The target is nucleoside-diphosphate kinase.

Target sequence: MAIEQLLILIKPDGVKKSLTGNILTKLSEARMVIIGAKAVKVSKELAEQHYYHLKDKPFFGELVDYIQGKVYGEPWDRVLAFVYQGEDAIARMRKIAGATNPEEADPISIRGAYGRITTKGVYENVVHCSSDPKEAEREIKLWFKPEEIVNKIYPTKEVTVTNKKEVVWA

Starting binder sequence: GSSEHLSEAFKRLIFEAMQRAYGAGSKKAKAKALIDYAKANGADSVEVKGNKLTVRYKNEEYIDDDLMETLAFMQ

All complexes of target and binder described here are computed models, and the binding outcomes drawn from them are predictions rather than measurements.

The first variant, E16D, leaves predicted affinity about level with that of the starting design, which remains the parent. In binder helix 1, E16 rests against target K120, whereas the shorter aspartate keeps no consistent contact. That interaction therefore appears to contribute little.

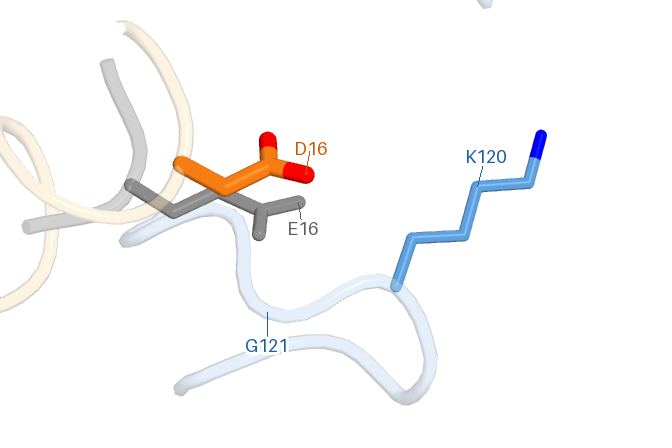
E16D is shown with target K120 and G121; in close-ups, the old side chain is gray, the new one orange and target residues blue. Each close-up shows one of several predicted models, with close polar atoms joined by dashes; the discussion ignores those that don't recur across predictions.

F73K, in binder helix 3, has a neutral predicted effect and is not kept. Lysine preserves the phenylalanine's contacts with target H53 and L54 and turns its contact with target E135 into a salt bridge. The charge pair may only compensate for the lost ring.

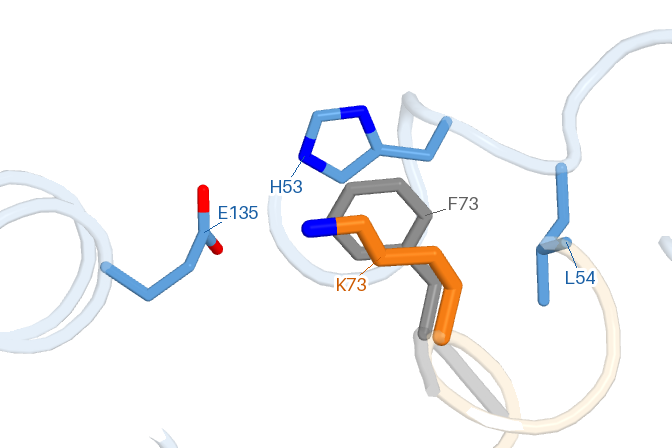
F73K is shown with target H53, L54 and E135.

Together, S3L, R12A and F15I are predicted to diminish binding sharply. In the parent, loop residue S3 hydrogen-bonds to the target D56 backbone and touches target P58. In helix 1, R12 grazes target E62, and F15 lies against target F59, E62 and L63. The variant cannot be placed reliably on the target, so its contacts are unknown and no single mutation can be blamed.

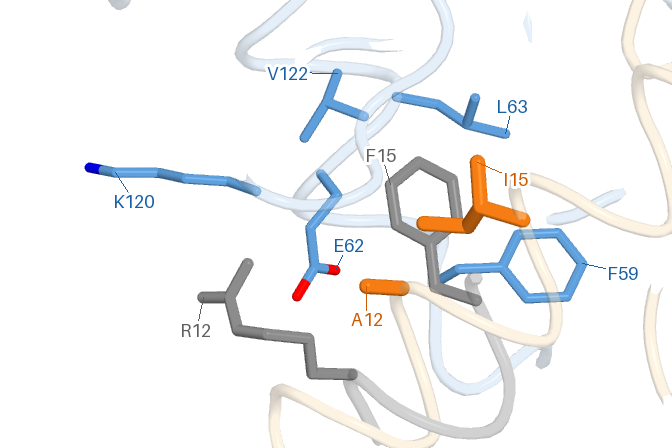
F15I and R12A are shown with target F59, E62, L63, K120 and V122.

With E16Y, predicted affinity is essentially unchanged, and the starting design stays the parent. Tyrosine retains the contact with target K120 and also reaches target V122, but covering more of this part of the loop seems to offer little.

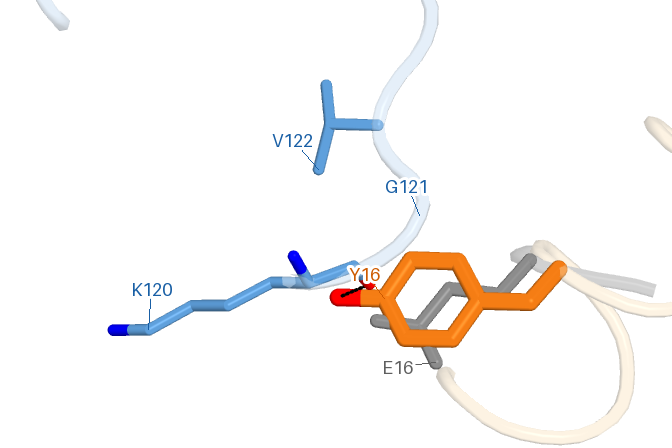
E16Y is shown with target K120, G121 and V122.

A24K, in the loop after binder helix 1, makes no appreciable difference to predicted binding. The alanine's backbone hydrogen bond to target E104 gives way to packing and a salt bridge with the same residue, plausibly an even exchange.

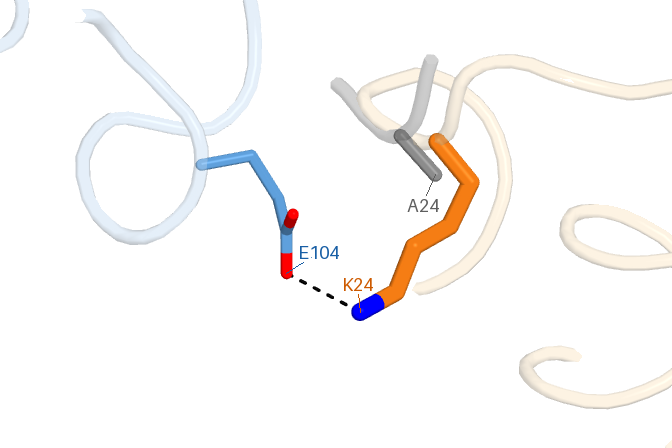
A24K is shown with target E104.

The helix 1 mutations E16V, Q19M and Y22L are jointly predicted to boost binding, and this variant becomes the parent. V16 gives up the contact with target K120. M19 lies against target Y66, replacing the glutamine's packing and backbone hydrogen bond with target Y123. L22 only brushes target N125, where tyrosine met target T100 and Y123, and binder L6 gains contact with target P58. Methionine's flexible, nonpolar chain suits an aromatic neighbor, but its share of the gain is not isolated.

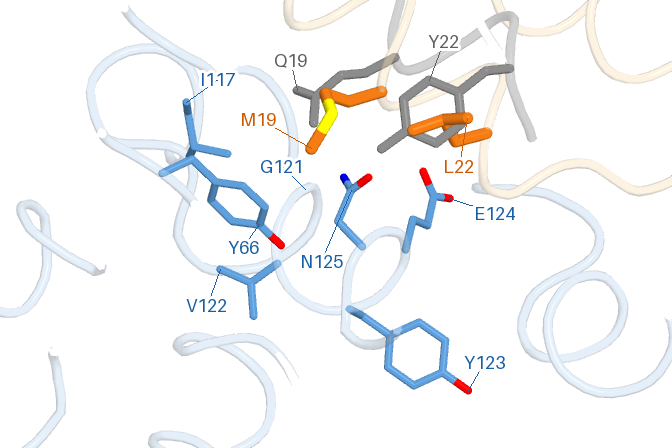
Q19M and Y22L are shown with target residues including Y66, Y123 and N125.

For F15W, L22Y and N41E combined, the predicted effect is negative. W15 touches target F59, E62 and L63 as phenylalanine did, Y22 returns to target T100 and Y123, and position 41 in helix 2 stays off the interface. The binder moves and gains backbone hydrogen bonds to target Y123 and E104, so the contacts do not readily explain the loss.

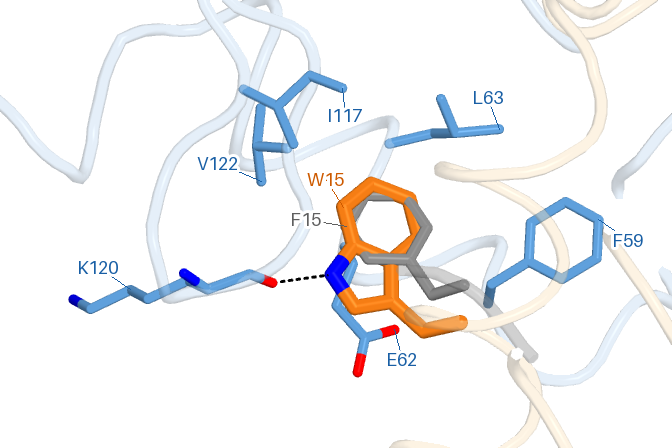
F15W is shown with target residues including F59, E62 and L63.

The variant carrying L22K, G23F and T70V has lower predicted affinity than the parent. In helix 1, K22 meets target T100 instead of N125, and F23 engages target N101, I117 and Y123 where glycine skimmed N101 and P102. In helix 3, V70 adds target L54 and F59 to the threonine's contact with target K57. The binder repositions, and its L6 leaves target P58. The added contacts may come at the expense of overall fit.

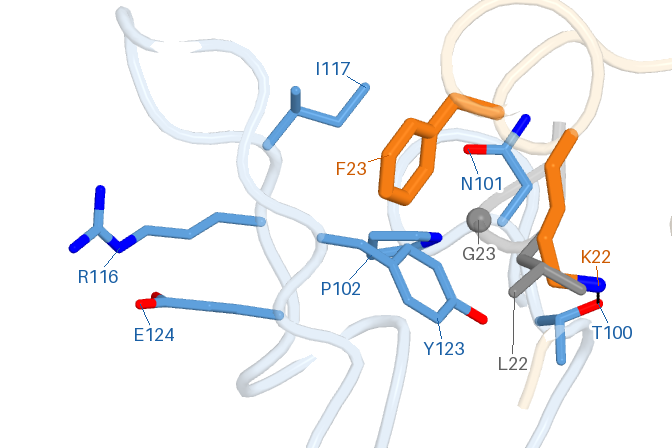
G23F and L22K are shown with target residues including T100, N101, I117 and Y123.

Combining L13V, I14F and D64W lowers predicted affinity. In helix 1, position 13 has no lasting target contact either way, while F14 keeps target P58 but loses target F59. In strand 3, W64 touches target K57 but cannot form the aspartate's salt bridge, which binder D66 takes over. Either change at the interface could be responsible, as could altered packing within the binder.

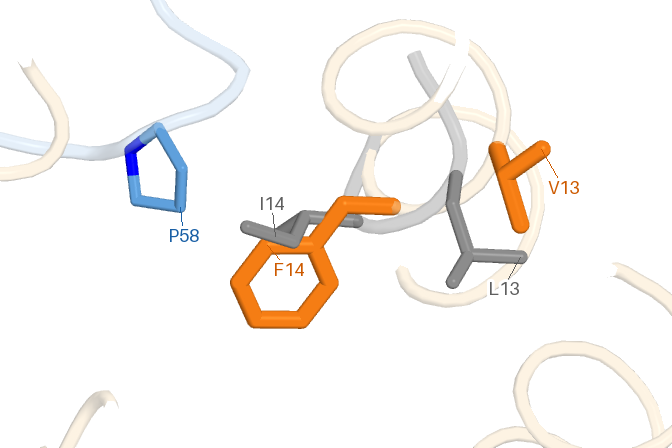
I14F and L13V are shown with target P58, with the old binder laid onto the new pose.

F73Y is predicted to leave binding much as it is, and is not carried forward. Both rings contact target H53, L54 and E135. Binder M74 and Q75 pick up contacts with target L63 and R111, respectively, without evident benefit.

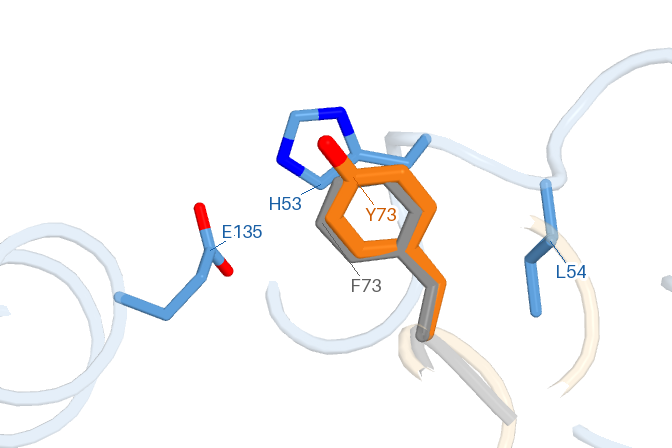
F73Y is shown with target H53, L54 and E135.

K11Q, in binder helix 1, has a negative predicted effect. Both side chains touch target P58, and binder M74 gains target L63, so the contacts leave the result unexplained. The lysine's charge or longer aliphatic stem may matter.

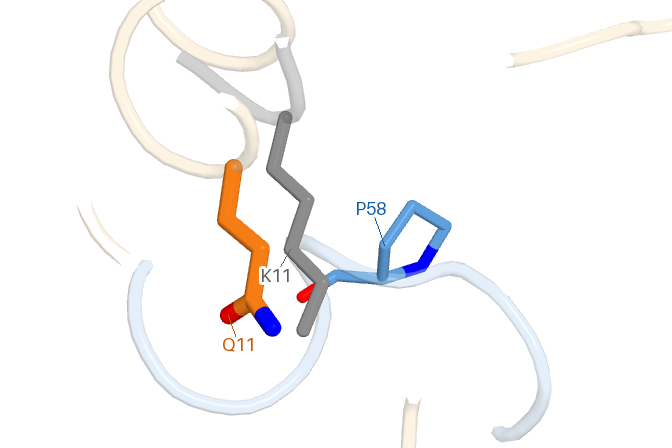
Binder K11Q is shown with target P58.

With V16M, predicted affinity is higher, and this variant becomes the parent. Valine has no persistent target partner, whereas methionine reaches target G121 and Y123. As the binder resettles, its F15, L22 and M74 pack against target Y66, N125 and L63, respectively. Since tyrosine at position 16 brought no gain in the starting design, the benefit probably reflects a flexible nonpolar chain reaching this particular site, rather than size alone.

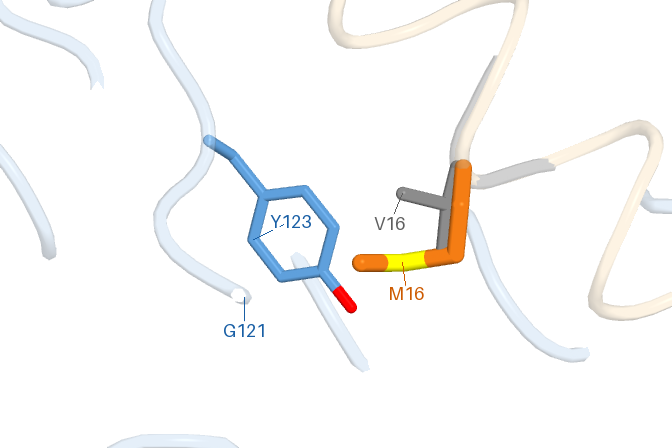
V16M is shown with target G121 and Y123, with the old binder laid onto the new pose.

F15Y is predicted to diminish binding. The parent's F15 sits among target F59, E62, L63, Y66 and Y123, and tyrosine loses the last two. The binder also shifts, separating its L6, M19 and L22 from target P58, Y66 and N125, respectively. This largely nonpolar site appears to accommodate the added hydroxyl poorly.

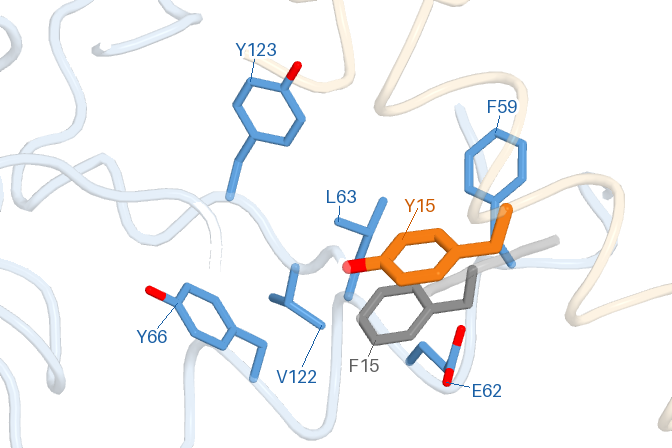
F15Y is shown with target F59, E62, L63, Y66, V122 and Y123.

When F15Y is joined by M19I and K27D, predicted affinity is again lower than the parent's. Y15 retains only target F59 and E62, I19 keeps target Y123 but trades target Y66 for I117, and D27 in helix 2 loses the lysine's contact with target E103. The binder is displaced as well. An aspartate near that glutamate may be repelled, but F15Y is already unfavorable alone, so the roles of the other mutations are unresolved.

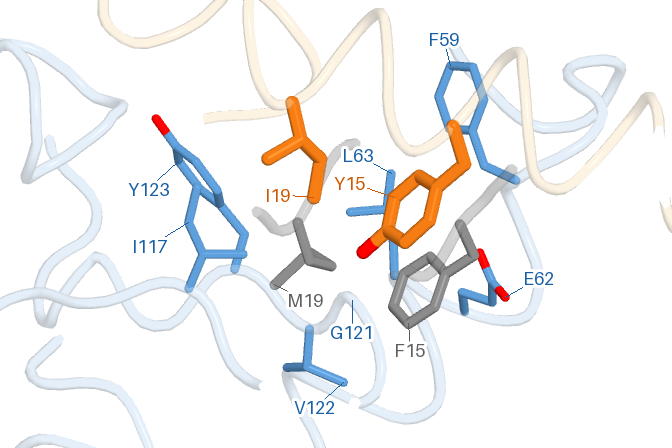
F15Y and M19I are shown with target residues including F59, E62, L63, I117 and Y123.

The predicted effect of M18F, M74V and Q75S together is strongly negative. F18 in helix 1 still touches target F59. At the binder's C-terminus, V74 retains target L54, F59 and L63 but loses a backbone hydrogen bond to target Y51. S75 keeps the backbone bond to target H128 but lacks the glutamine's hydrogen bond to target R111. The binder moves, and its F15 parts from target Y66. Lost polar anchoring may contribute, although the mutations are not tested separately.

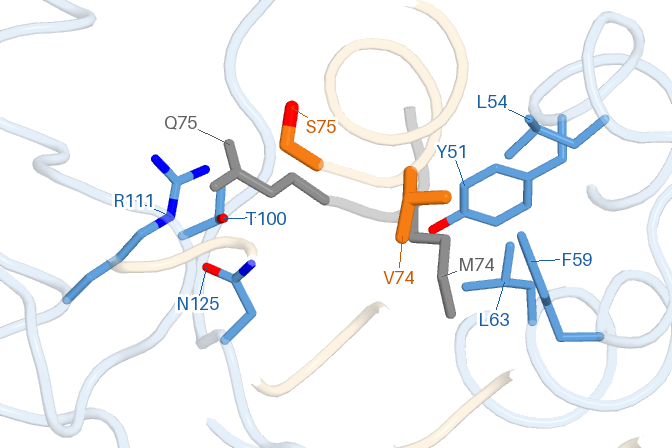
M74V and Q75S are shown with target residues including Y51, L54, F59, L63 and R111.

Introducing M16G, L22D and Y62S gives much lower predicted affinity. In the parent, M16 contacts target G121 and Y123, L22 contacts target N125, and Y62 in strand 3 contacts target P58. No dependable bound arrangement emerges for the variant. All three mutations remove nonpolar surface, and glycine may also destabilize helix 1.

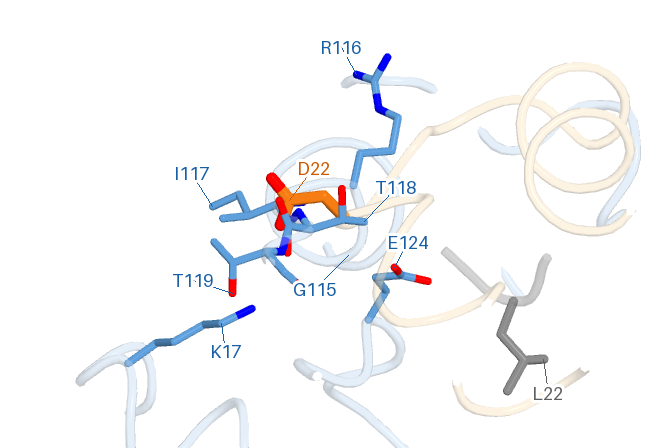
L22D is shown with target residues including R116, I117 and E124, with the variant laid onto the earlier design's pose.

Q75W has no clear effect on predicted affinity, and the parent is retained. Tryptophan preserves the backbone hydrogen bond to target H128 and exchanges the bond to target R111 for contacts with target R94, E124 and C129. The new packing may offset the lost polar interaction.

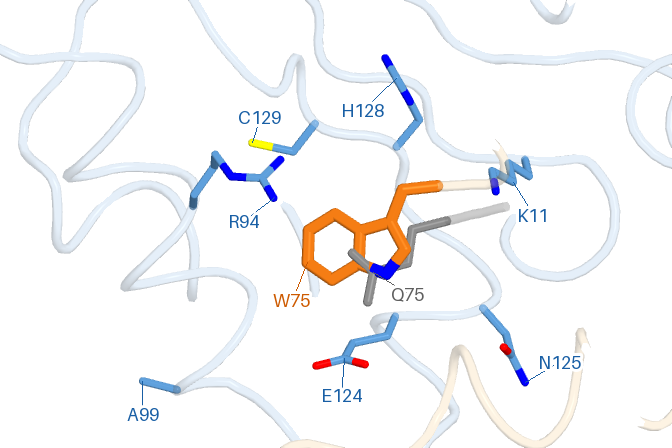
Q75W is shown with target residues including R94, E124, H128 and C129.

The best design overall is the variant produced by V16M. It differs from the starting design by E16M, Q19M and Y22L, has much higher predicted affinity, and forms a confidently modeled interface.

Final binder sequence: GSSEHLSEAFKRLIFMAMMRALGAGSKKAKAKALIDYAKANGADSVEVKGNKLTVRYKNEEYIDDDLMETLAFMQ

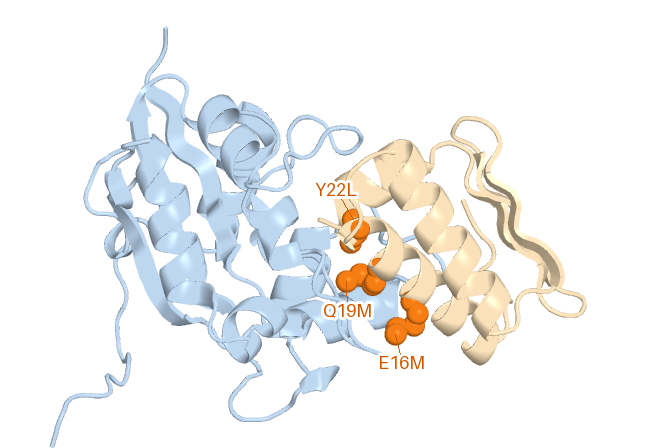
The final complex is shown with the target pale blue, the binder pale orange and the side chains that differ from the start as orange spheres.

The predictions favor a binder that presents a nonpolar helical face to target F59, L63, Y66 and Y123. Binder F15 is central, I14 and M18 cover target F59, and flexible methionines at 16 and 19 flank target Y123, with L22 beside target N125. Around this core, binder L6, K11 and Y62 meet target P58, while binder R12 and D64 form salt bridges with target E62 and K57. At the C-terminus, binder M74 supplies nonpolar packing and a backbone hydrogen bond, and Q75 bonds to target R111 and H128. Binder position 73 tolerates lysine or tyrosine, and 75 tolerates tryptophan.

The predictions most directly disfavor tyrosine at binder position 15 and glutamine at 11, and every variant that replaces F15 fares worse. Combined mutations also caution, less specifically, against stripping nonpolar side chains from 16, 22 and 62 or shortening those at 74 and 75. Extra contacts or peripheral salt bridges alone are not enough to raise predicted affinity.